A leucine in an arginine-rich loop is the most distinctive residue of the site considered here, a hydrocarbon side chain in highly charged surroundings. It belongs to PanM from Motilimonas, the activator of aspartate 1-decarboxylase autocleavage.

The target sequence is MRLSCFQANQIEPQLLIDLTKIYNISLVQAQDLVEDANQALFVAMFNDRHIAACKIKKSGATAQLVDFTVRDLTRRRGVGKFLLSQLEQTLAAEGIRQVELTDPNQASIAAFAAAMGYTFDQHVWTKAL

The starting design, a helical minibinder of 72 residues, is HMTEKEKILLDHLEKAINFEGFVGSKELKEELFDALYDVNSEYANQYLDASDDEEEMKDAIPSIYEEFKASQ

Predicted starting complex, target first:
Amino acid sequence: MRLSCFQANQIEPQLLIDLTKIYNISLVQAQDLVEDANQALFVAMFNDRHIAACKIKKSGATAQLVDFTVRDLTRRRGVGKFLLSQLEQTLAAEGIRQVELTDPNQASIAAFAAAMGYTFDQHVWTKAL
Amino acid sequence: HMTEKEKILLDHLEKAINFEGFVGSKELKEELFDALYDVNSEYANQYLDASDDEEEMKDAIPSIYEEFKASQ
């Protein structure tokens, strides 16, 4: 299995194609995610296709994970677990001390967040790194 | 001289082509992806690229099937 995860530093052609399938996002919006120092884009890649992504907004030592998304066909491969674990390691290495996991359908992420060691804090799932 | 993974893939491709309810089954679509990936990542990429559009999927699956059969 050739699953890899990394922070995207530029929007290459294949990444843009895959991001429009994941998020329905424009090139300008995608470029903003990777060019803003307070934002980041993490992706999971199978061979030469991006099959999951997560937007990150940073504020001090806290990172907010926004629109954590795994393409439906690939959900049986443990891609979400792998992506979240890898981005947490990267963020911790950058000095992030707390992660907030948000999702427009927060009920749909509850079992996943709990399994990954997040706890519900007020209105958001959080984890100390 | 098919491998076990190739036999499983053939089964899933035939289901996808012959079963009218395939496009409505999340489970069957995910199982086909796994079977494709286990045999040839290029088949899995072609299927994944078509997966957001029912008409593209209906075209891609028979194309992959014919390509796979020709490779046997």

All structures and effects on binding are computed from predicted complexes, not measured. Each mutant is made from, and compared with, the best design so far, called the reference. The first reference is the starting design, which has no reliably defined position on the target.

After p.Glu30Arg + p.Asp49Leu, the binder is predicted to lose affinity. The edits reverse a charge in helix 3 and replace an acid in helix 4 with a hydrophobic group. Neither design docks convincingly, so contacts cannot explain the loss, and the edits are dropped.

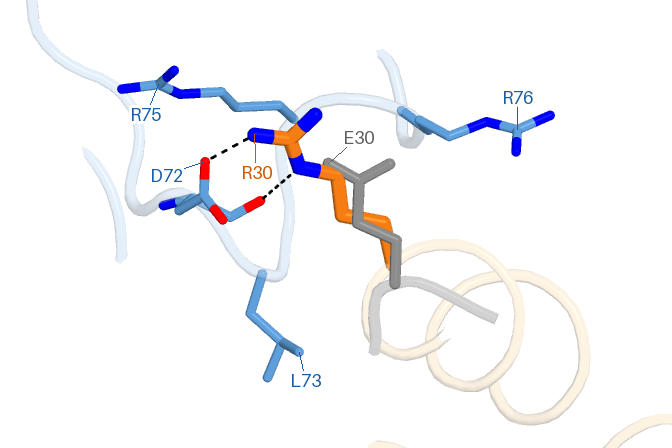
The p.Glu30Arg edit is shown near target Leu73, Arg75 and Arg76, with the old side chain gray, the new one orange and target residues blue. The close-ups each come from a single predicted structure, whose polar contacts are dashed; some don't hold up in repeat predictions, and the text doesn't count them.

The p.Asp34Ser mutant is computed to be inconsequential for binding. Exchanging this helix 3 carboxylate for a small hydroxyl leaves the binder's placement unresolved, and the starting design remains the reference.

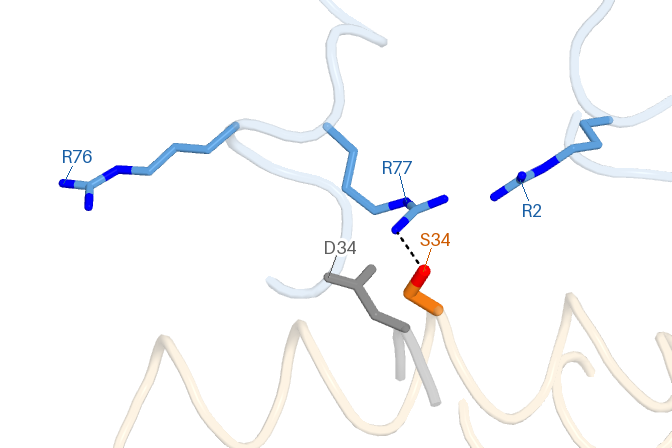
The p.Asp34Ser edit is shown with target Arg2, Arg76 and Arg77.

The complex bearing p.Glu30Ile + p.Asp34Ser is predicted to be tighter than that of the reference. A defined interface now appears along helix 3, where binder Ile30 rests against target Leu73 and binder Ser34 hydrogen-bonds to target Arg77. Since the serine alone changes little, the isoleucine makes the difference, at least with serine present. Its branched hydrocarbon plausibly suits the target leucine better than a carboxylate does. Both edits are carried forward.

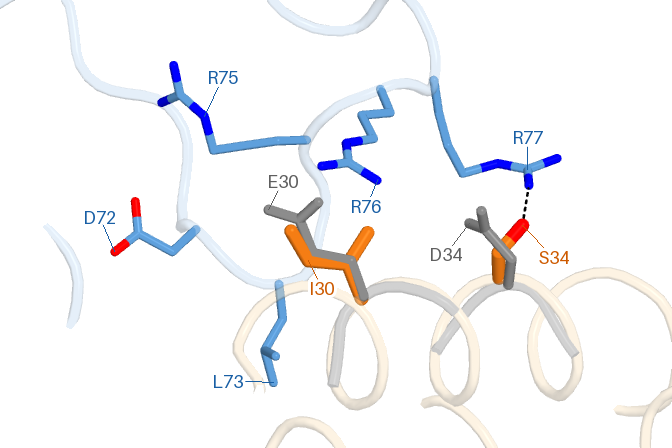
The p.Glu30Ile + p.Asp34Ser edits are shown with target Leu73, Arg75, Arg76 and Arg77.

With p.Leu48Trp + p.Asp49Trp, the binder is expected to bind far more weakly. In helix 4 of the reference, Leu48 lies against target Arg49, Arg71 and Leu73 and makes a backbone hydrogen bond to that Arg71. Binder Asp49 forms a salt bridge with target Arg49 and a backbone hydrogen bond with target Lys21. The mutant has no dependable placement and is discarded; crowding by the indoles and loss of the charge could each contribute.

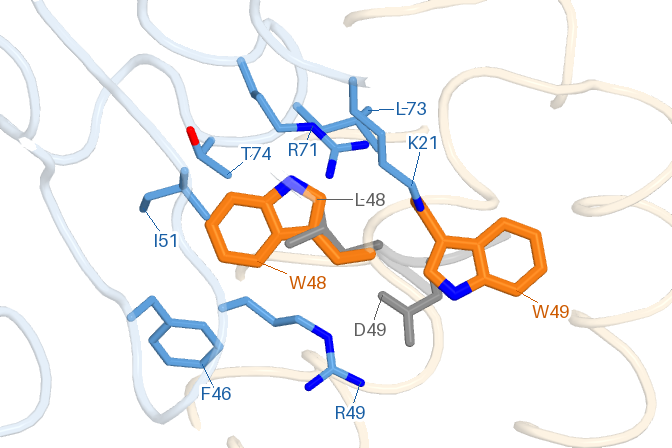
The p.Leu48Trp + p.Asp49Trp edits are overlaid on the reference pose, near target Lys21, Arg49, Arg71 and Leu73.

Introducing p.Phe33Trp + p.Leu48Glu gives a decline in predicted binding. Binder Phe33, in helix 3, ordinarily nestles against target Phe46, Leu73 and Thr74, sharing the leucine with binder Leu48. A larger ring and a new charge may both fit this nonpolar patch poorly, although their effects cannot be separated. The docking becomes uncertain, and the reference stands.

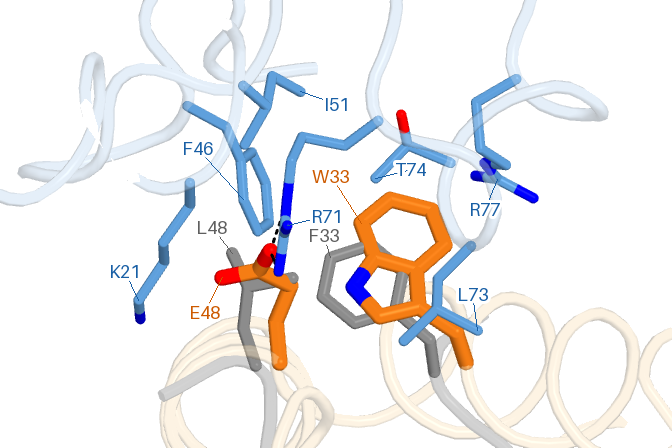
The p.Phe33Trp + p.Leu48Glu edits are shown with target Phe46, Arg71, Leu73 and Thr74.

After p.Lys29Arg, modelled affinity is about level with the reference. Either side chain at this helix 3 position only grazes target Leu73, and the charge is conserved, so there is presumably little to gain or lose. The lysine stays.

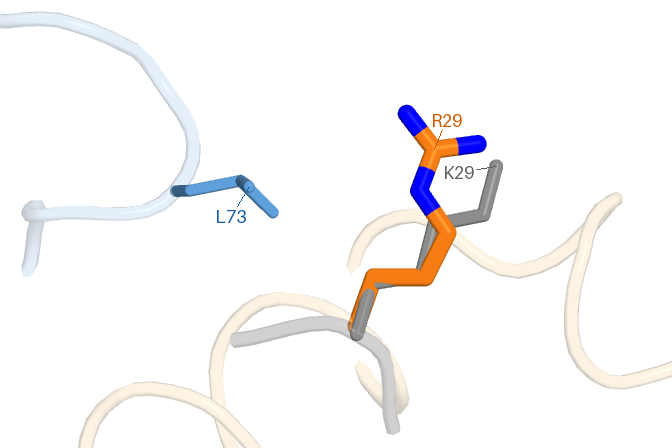
The p.Lys29Arg edit is shown beside target Leu73.

The computed verdict on p.Glu27His + p.Asn45Tyr is strongly detrimental. Binder Glu27, in helix 3, pairs with target Arg76, while binder Asn45, in helix 4, hydrogen-bonds to target Asp48 and leans on target Arg49. Histidine cannot supply the negative charge, and tyrosine is probably too long to reproduce the amide's bond. No clear binding mode survives, and neither edit is kept.

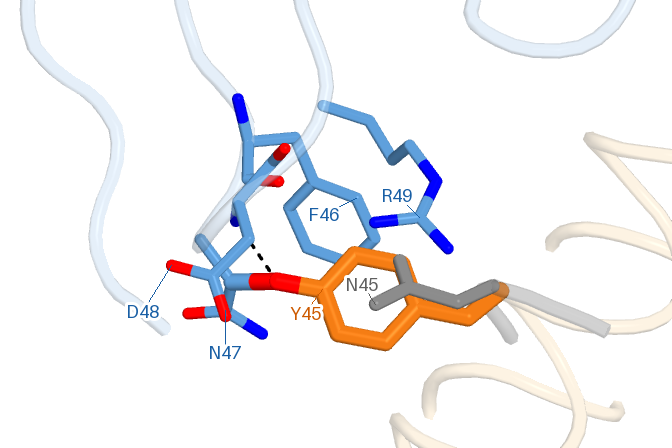
The p.Asn45Tyr edit is shown with target Phe46, Asn47, Asp48 and Arg49.

The complex bearing p.Lys29Phe + p.Asp38Glu is predicted to be much looser. Binder Lys29 only brushes target Leu73, whereas binder Asp38, further along helix 3, forms a salt bridge with target Arg77. Glutamate keeps the charge but adds a methylene, which might misplace it, though the new aromatic ring could equally be responsible. With no trustworthy pose to decide the matter, the cause stays open. The reference is unchanged.

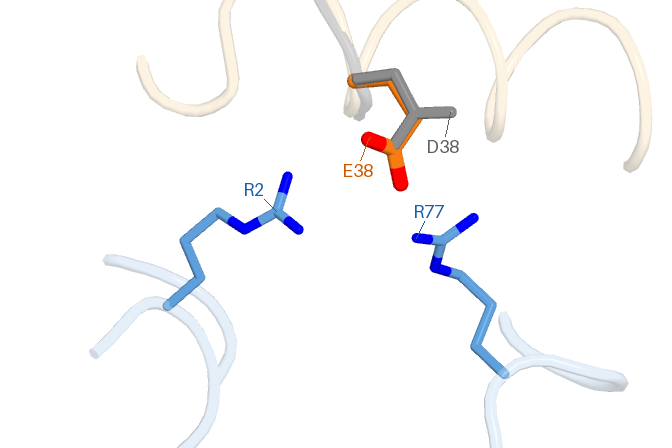
The p.Asp38Glu edit is overlaid on the reference pose, beside target Arg2 and Arg77.

The p.Tyr37Gln + p.Leu48Asn mutant is expected to bind far more weakly than the reference. Binder Tyr37, in helix 3, lies against target Phe46 and Arg77, and binder Leu48 reaches target Leu73, Arg49 and Arg71. With polar amides at both positions, the binder loses its defined seat, perhaps because too little nonpolar surface remains. The pair is set aside.

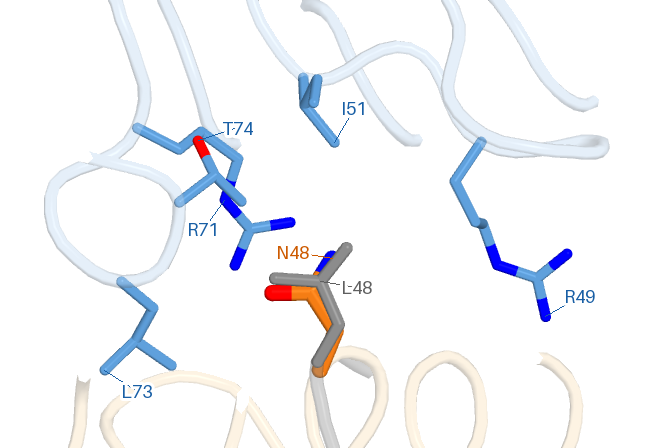
The p.Leu48Asn edit is overlaid on the reference pose, among target Arg49, Arg71 and Leu73.

Introducing p.Asn45Asp + p.Asp52Ser brings a steep decline in predicted binding. The first edit puts an acid where the binder hydrogen-bonds to target Asp48, inviting repulsion. The second, in the loop after helix 4, removes the carboxylate that pairs with target Arg71. Either could account for the poorly determined complex, and neither is retained.

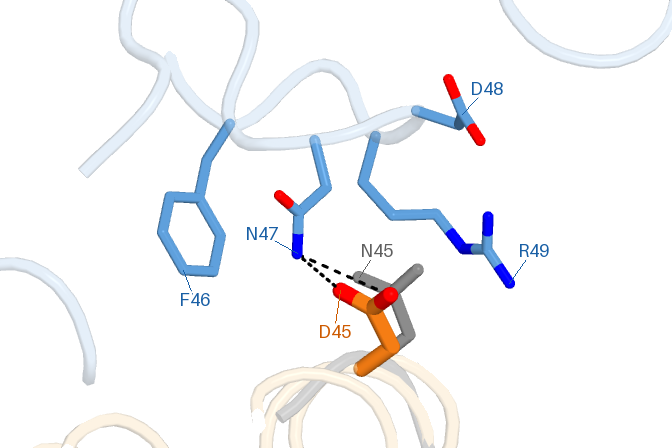
The p.Asn45Asp edit is shown with target Asn47, Asp48 and Arg49.

After p.Ser51Val, the binder shows a loss in computed affinity. Ser51, in the same binder loop, hydrogen-bonds to target Arg71 and touches target Leu73. Valine has no hydroxyl, and the mutant cannot be placed with confidence. This single edit suggests that a polar partner for the arginine matters more here than extra hydrocarbon near the leucine. The reference keeps its serine.

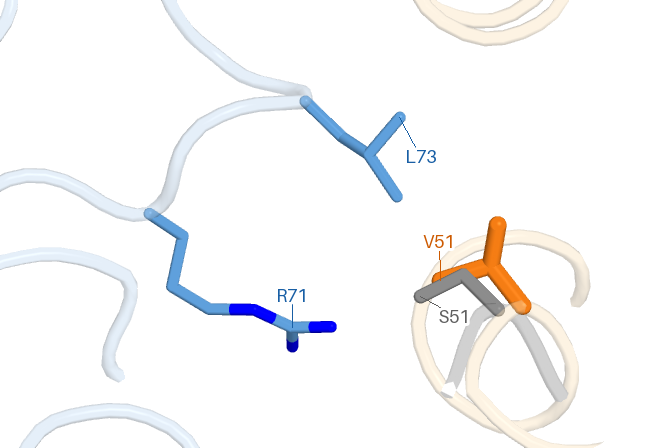
The p.Ser51Val edit is shown with target Arg71 and Leu73.

The p.Tyr37Phe + p.Tyr47Phe mutant is computed to be of little consequence. Binder Phe37 still meets target Phe46 and Arg77, and binder Phe47, in helix 4, still meets target Leu73, so both hydroxyls appear dispensable. Packing is lost between binder Asn45 and target Arg49, and between binder Ser51 and target Leu73, without evident net cost. The edits are not adopted.

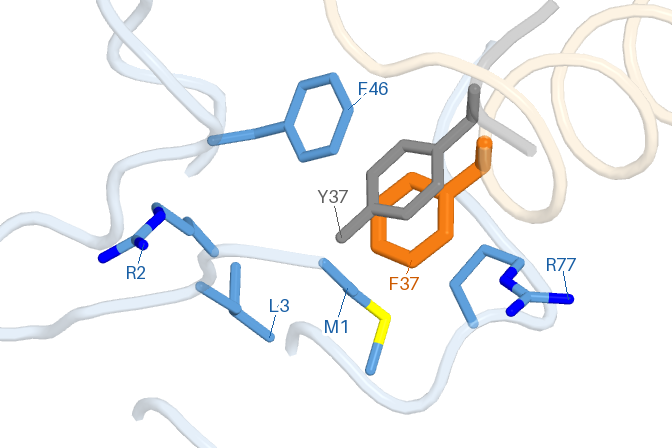
The p.Tyr37Phe edit is shown with target Met1, Phe46 and Arg77.

The complex bearing p.Ser41Leu + p.Asp52Glu is modelled as much looser than the reference. Binder Ser41, in helix 4, sits against target Asn47 and hydrogen-bonds to it, a role for which the bulkier, nonpolar leucine seems ill suited. Lengthening binder Asp52 may also disturb its salt bridge with target Arg71. The mutant finds no settled orientation and is discarded.

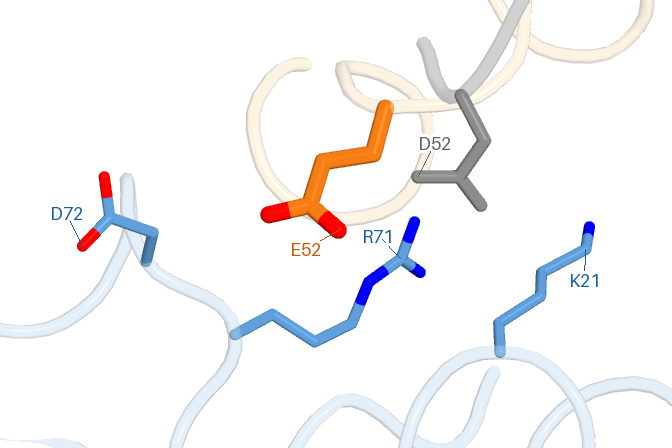
The p.Asp52Glu edit is shown with target Lys21, Arg71 and Asp72.

With p.Tyr37Ala + p.Glu42Asn, the binder is expected to bind more strongly. Binder Ala37 keeps the contact with target Phe46 but gives up target Arg77, against which binder Phe33 now packs. In helix 4, Glu42 has no consistent partner, whereas its replacement lightly touches target Asn47. The smaller residue at 37 may let helix 3 settle more closely, or removing the charge at 42 may help. Evidently a ring at 37 is not required. This mutant becomes the reference.

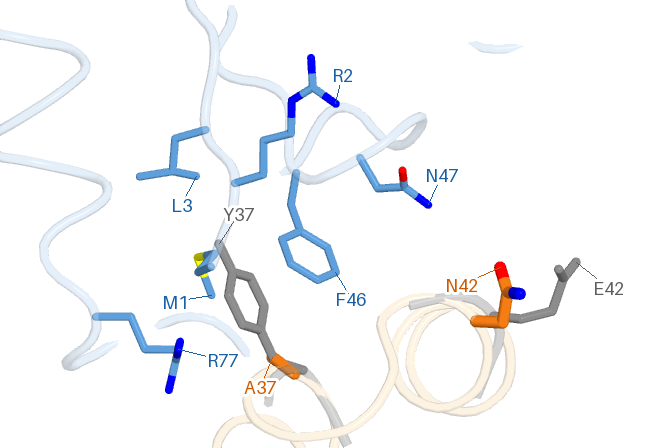
The p.Tyr37Ala + p.Glu42Asn edits are shown with target Phe46, Asn47 and Arg77.

Introducing p.Glu27Asp + p.Pro62Glu improves predicted binding. Binder Asp27 preserves the salt bridge to target Arg76 with a shorter side chain, while position 62, in helix 5, has no stable target contact before or after. Binder Lys29 now rests on target Leu73, and binder Leu48 trades its packing against target Arg71 for a renewed backbone hydrogen bond. A less flexible salt bridge, removal of a helical proline or added negative charge could each help, but the contacts do not distinguish among them. Both edits are kept.

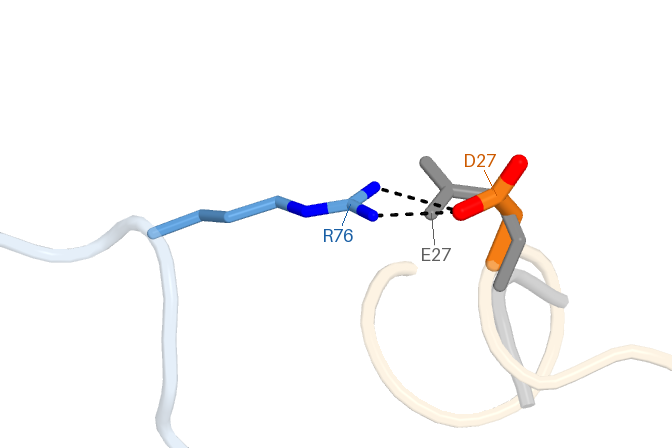
The p.Glu27Asp edit is shown beside target Arg76.

After p.Ile30Glu + p.Phe33Asn, the binder suffers a large loss in predicted affinity. In the reference, Ile30 covers target Leu73, Arg75 and Arg76, and binder Phe33 contacts target Phe46, Leu73, Thr74 and Arg77. Making both polar probably dismantles the hydrophobic centre of the interface, and the nearby arginines do not rescue the mutant despite its added acid. The binding mode becomes undefined, and the edits are rejected.

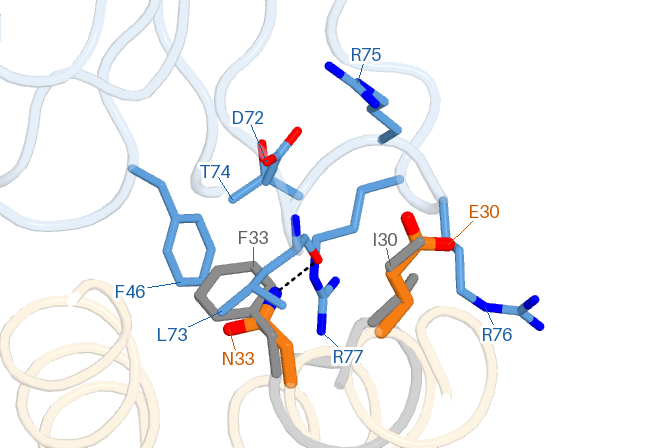
The p.Ile30Glu + p.Phe33Asn edits are shown with target Phe46, Leu73, Arg75, Arg76 and Arg77.

The computed verdict on p.Ser51Glu is beneficial. The serine's hydrogen bond to target Arg71 becomes a salt bridge, and contact with target Leu73 persists. Binder Glu51 also hydrogen-bonds to the backbone of target Asp72 and Leu73 and makes a backbone hydrogen bond with target Lys21. Elsewhere, binder Leu48 regains its packing against target Arg71, while binder Lys29 loses its own against target Leu73. Taken with the valine result, this suggests that position 51 rewards a hydrogen-bond acceptor, particularly a charged one with longer reach. The edit is carried forward.

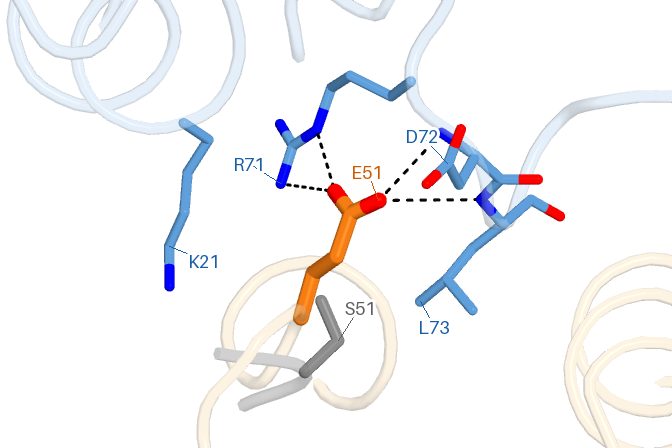
The p.Ser51Glu edit is shown with target Lys21, Arg71, Asp72 and Leu73.

The best design overall thus carries p.Glu27Asp + p.Glu30Ile + p.Asp34Ser + p.Tyr37Ala + p.Glu42Asn + p.Ser51Glu + p.Pro62Glu. It has a confidently modelled interface and is predicted to bind far better than the starting design.

Its sequence is HMTEKEKILLDHLEKAINFEGFVGSKDLKIELFSALADVNSNYANQYLDAEDDEEEMKDAIESIYEEFKASQ

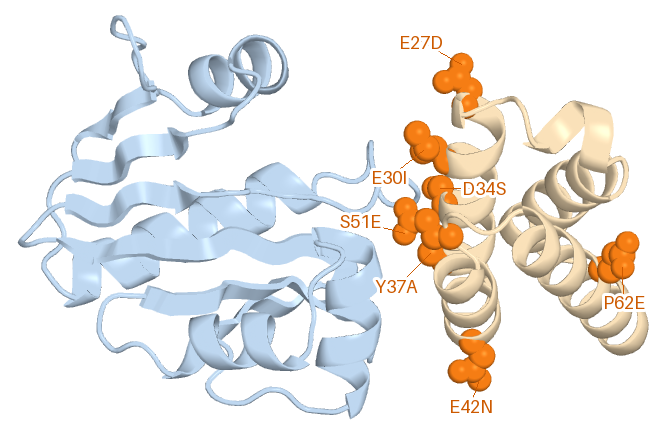
The whole final complex is shown with the target pale blue, the binder pale orange and the side chains that differ from the start as orange spheres.

The predictions favor a binder that surrounds target Leu73 and covers target Phe46 with nonpolar side chains. Binder Ile30, Phe33 and Leu48 form this centre, supported by an aromatic ring at 47 and alanines at 37 and 44. Around it, they favor acids matched to individual arginines: binder Asp27 to target Arg76, binder Asp38 to target Arg77, binder Asp49 to target Arg49 and binder Glu51 to target Arg71. Small polar residues complete the surface, with binder Ser34, Ser41 and Asn45 hydrogen-bonding to target Arg77, Asn47 and Asp48, respectively. Two like-charge approaches remain, binder Lys26 near target Arg75 and binder Asp49 near target Asp18, and their cost is unknown.

The same predictions disfavor polar or oversized residues in the hydrophobic centre, bulky replacements for the small hydrogen-bonding residues, an acid facing target Asp48 and removal of the arginines' partners. Conserving charge is no guarantee either, since mutants that lengthen binder Asp38 or Asp52 fare poorly. Most of these cautions rest on paired edits and are correspondingly tentative. The most directly supported preferences are for isoleucine at binder position 30 and glutamate at position 51.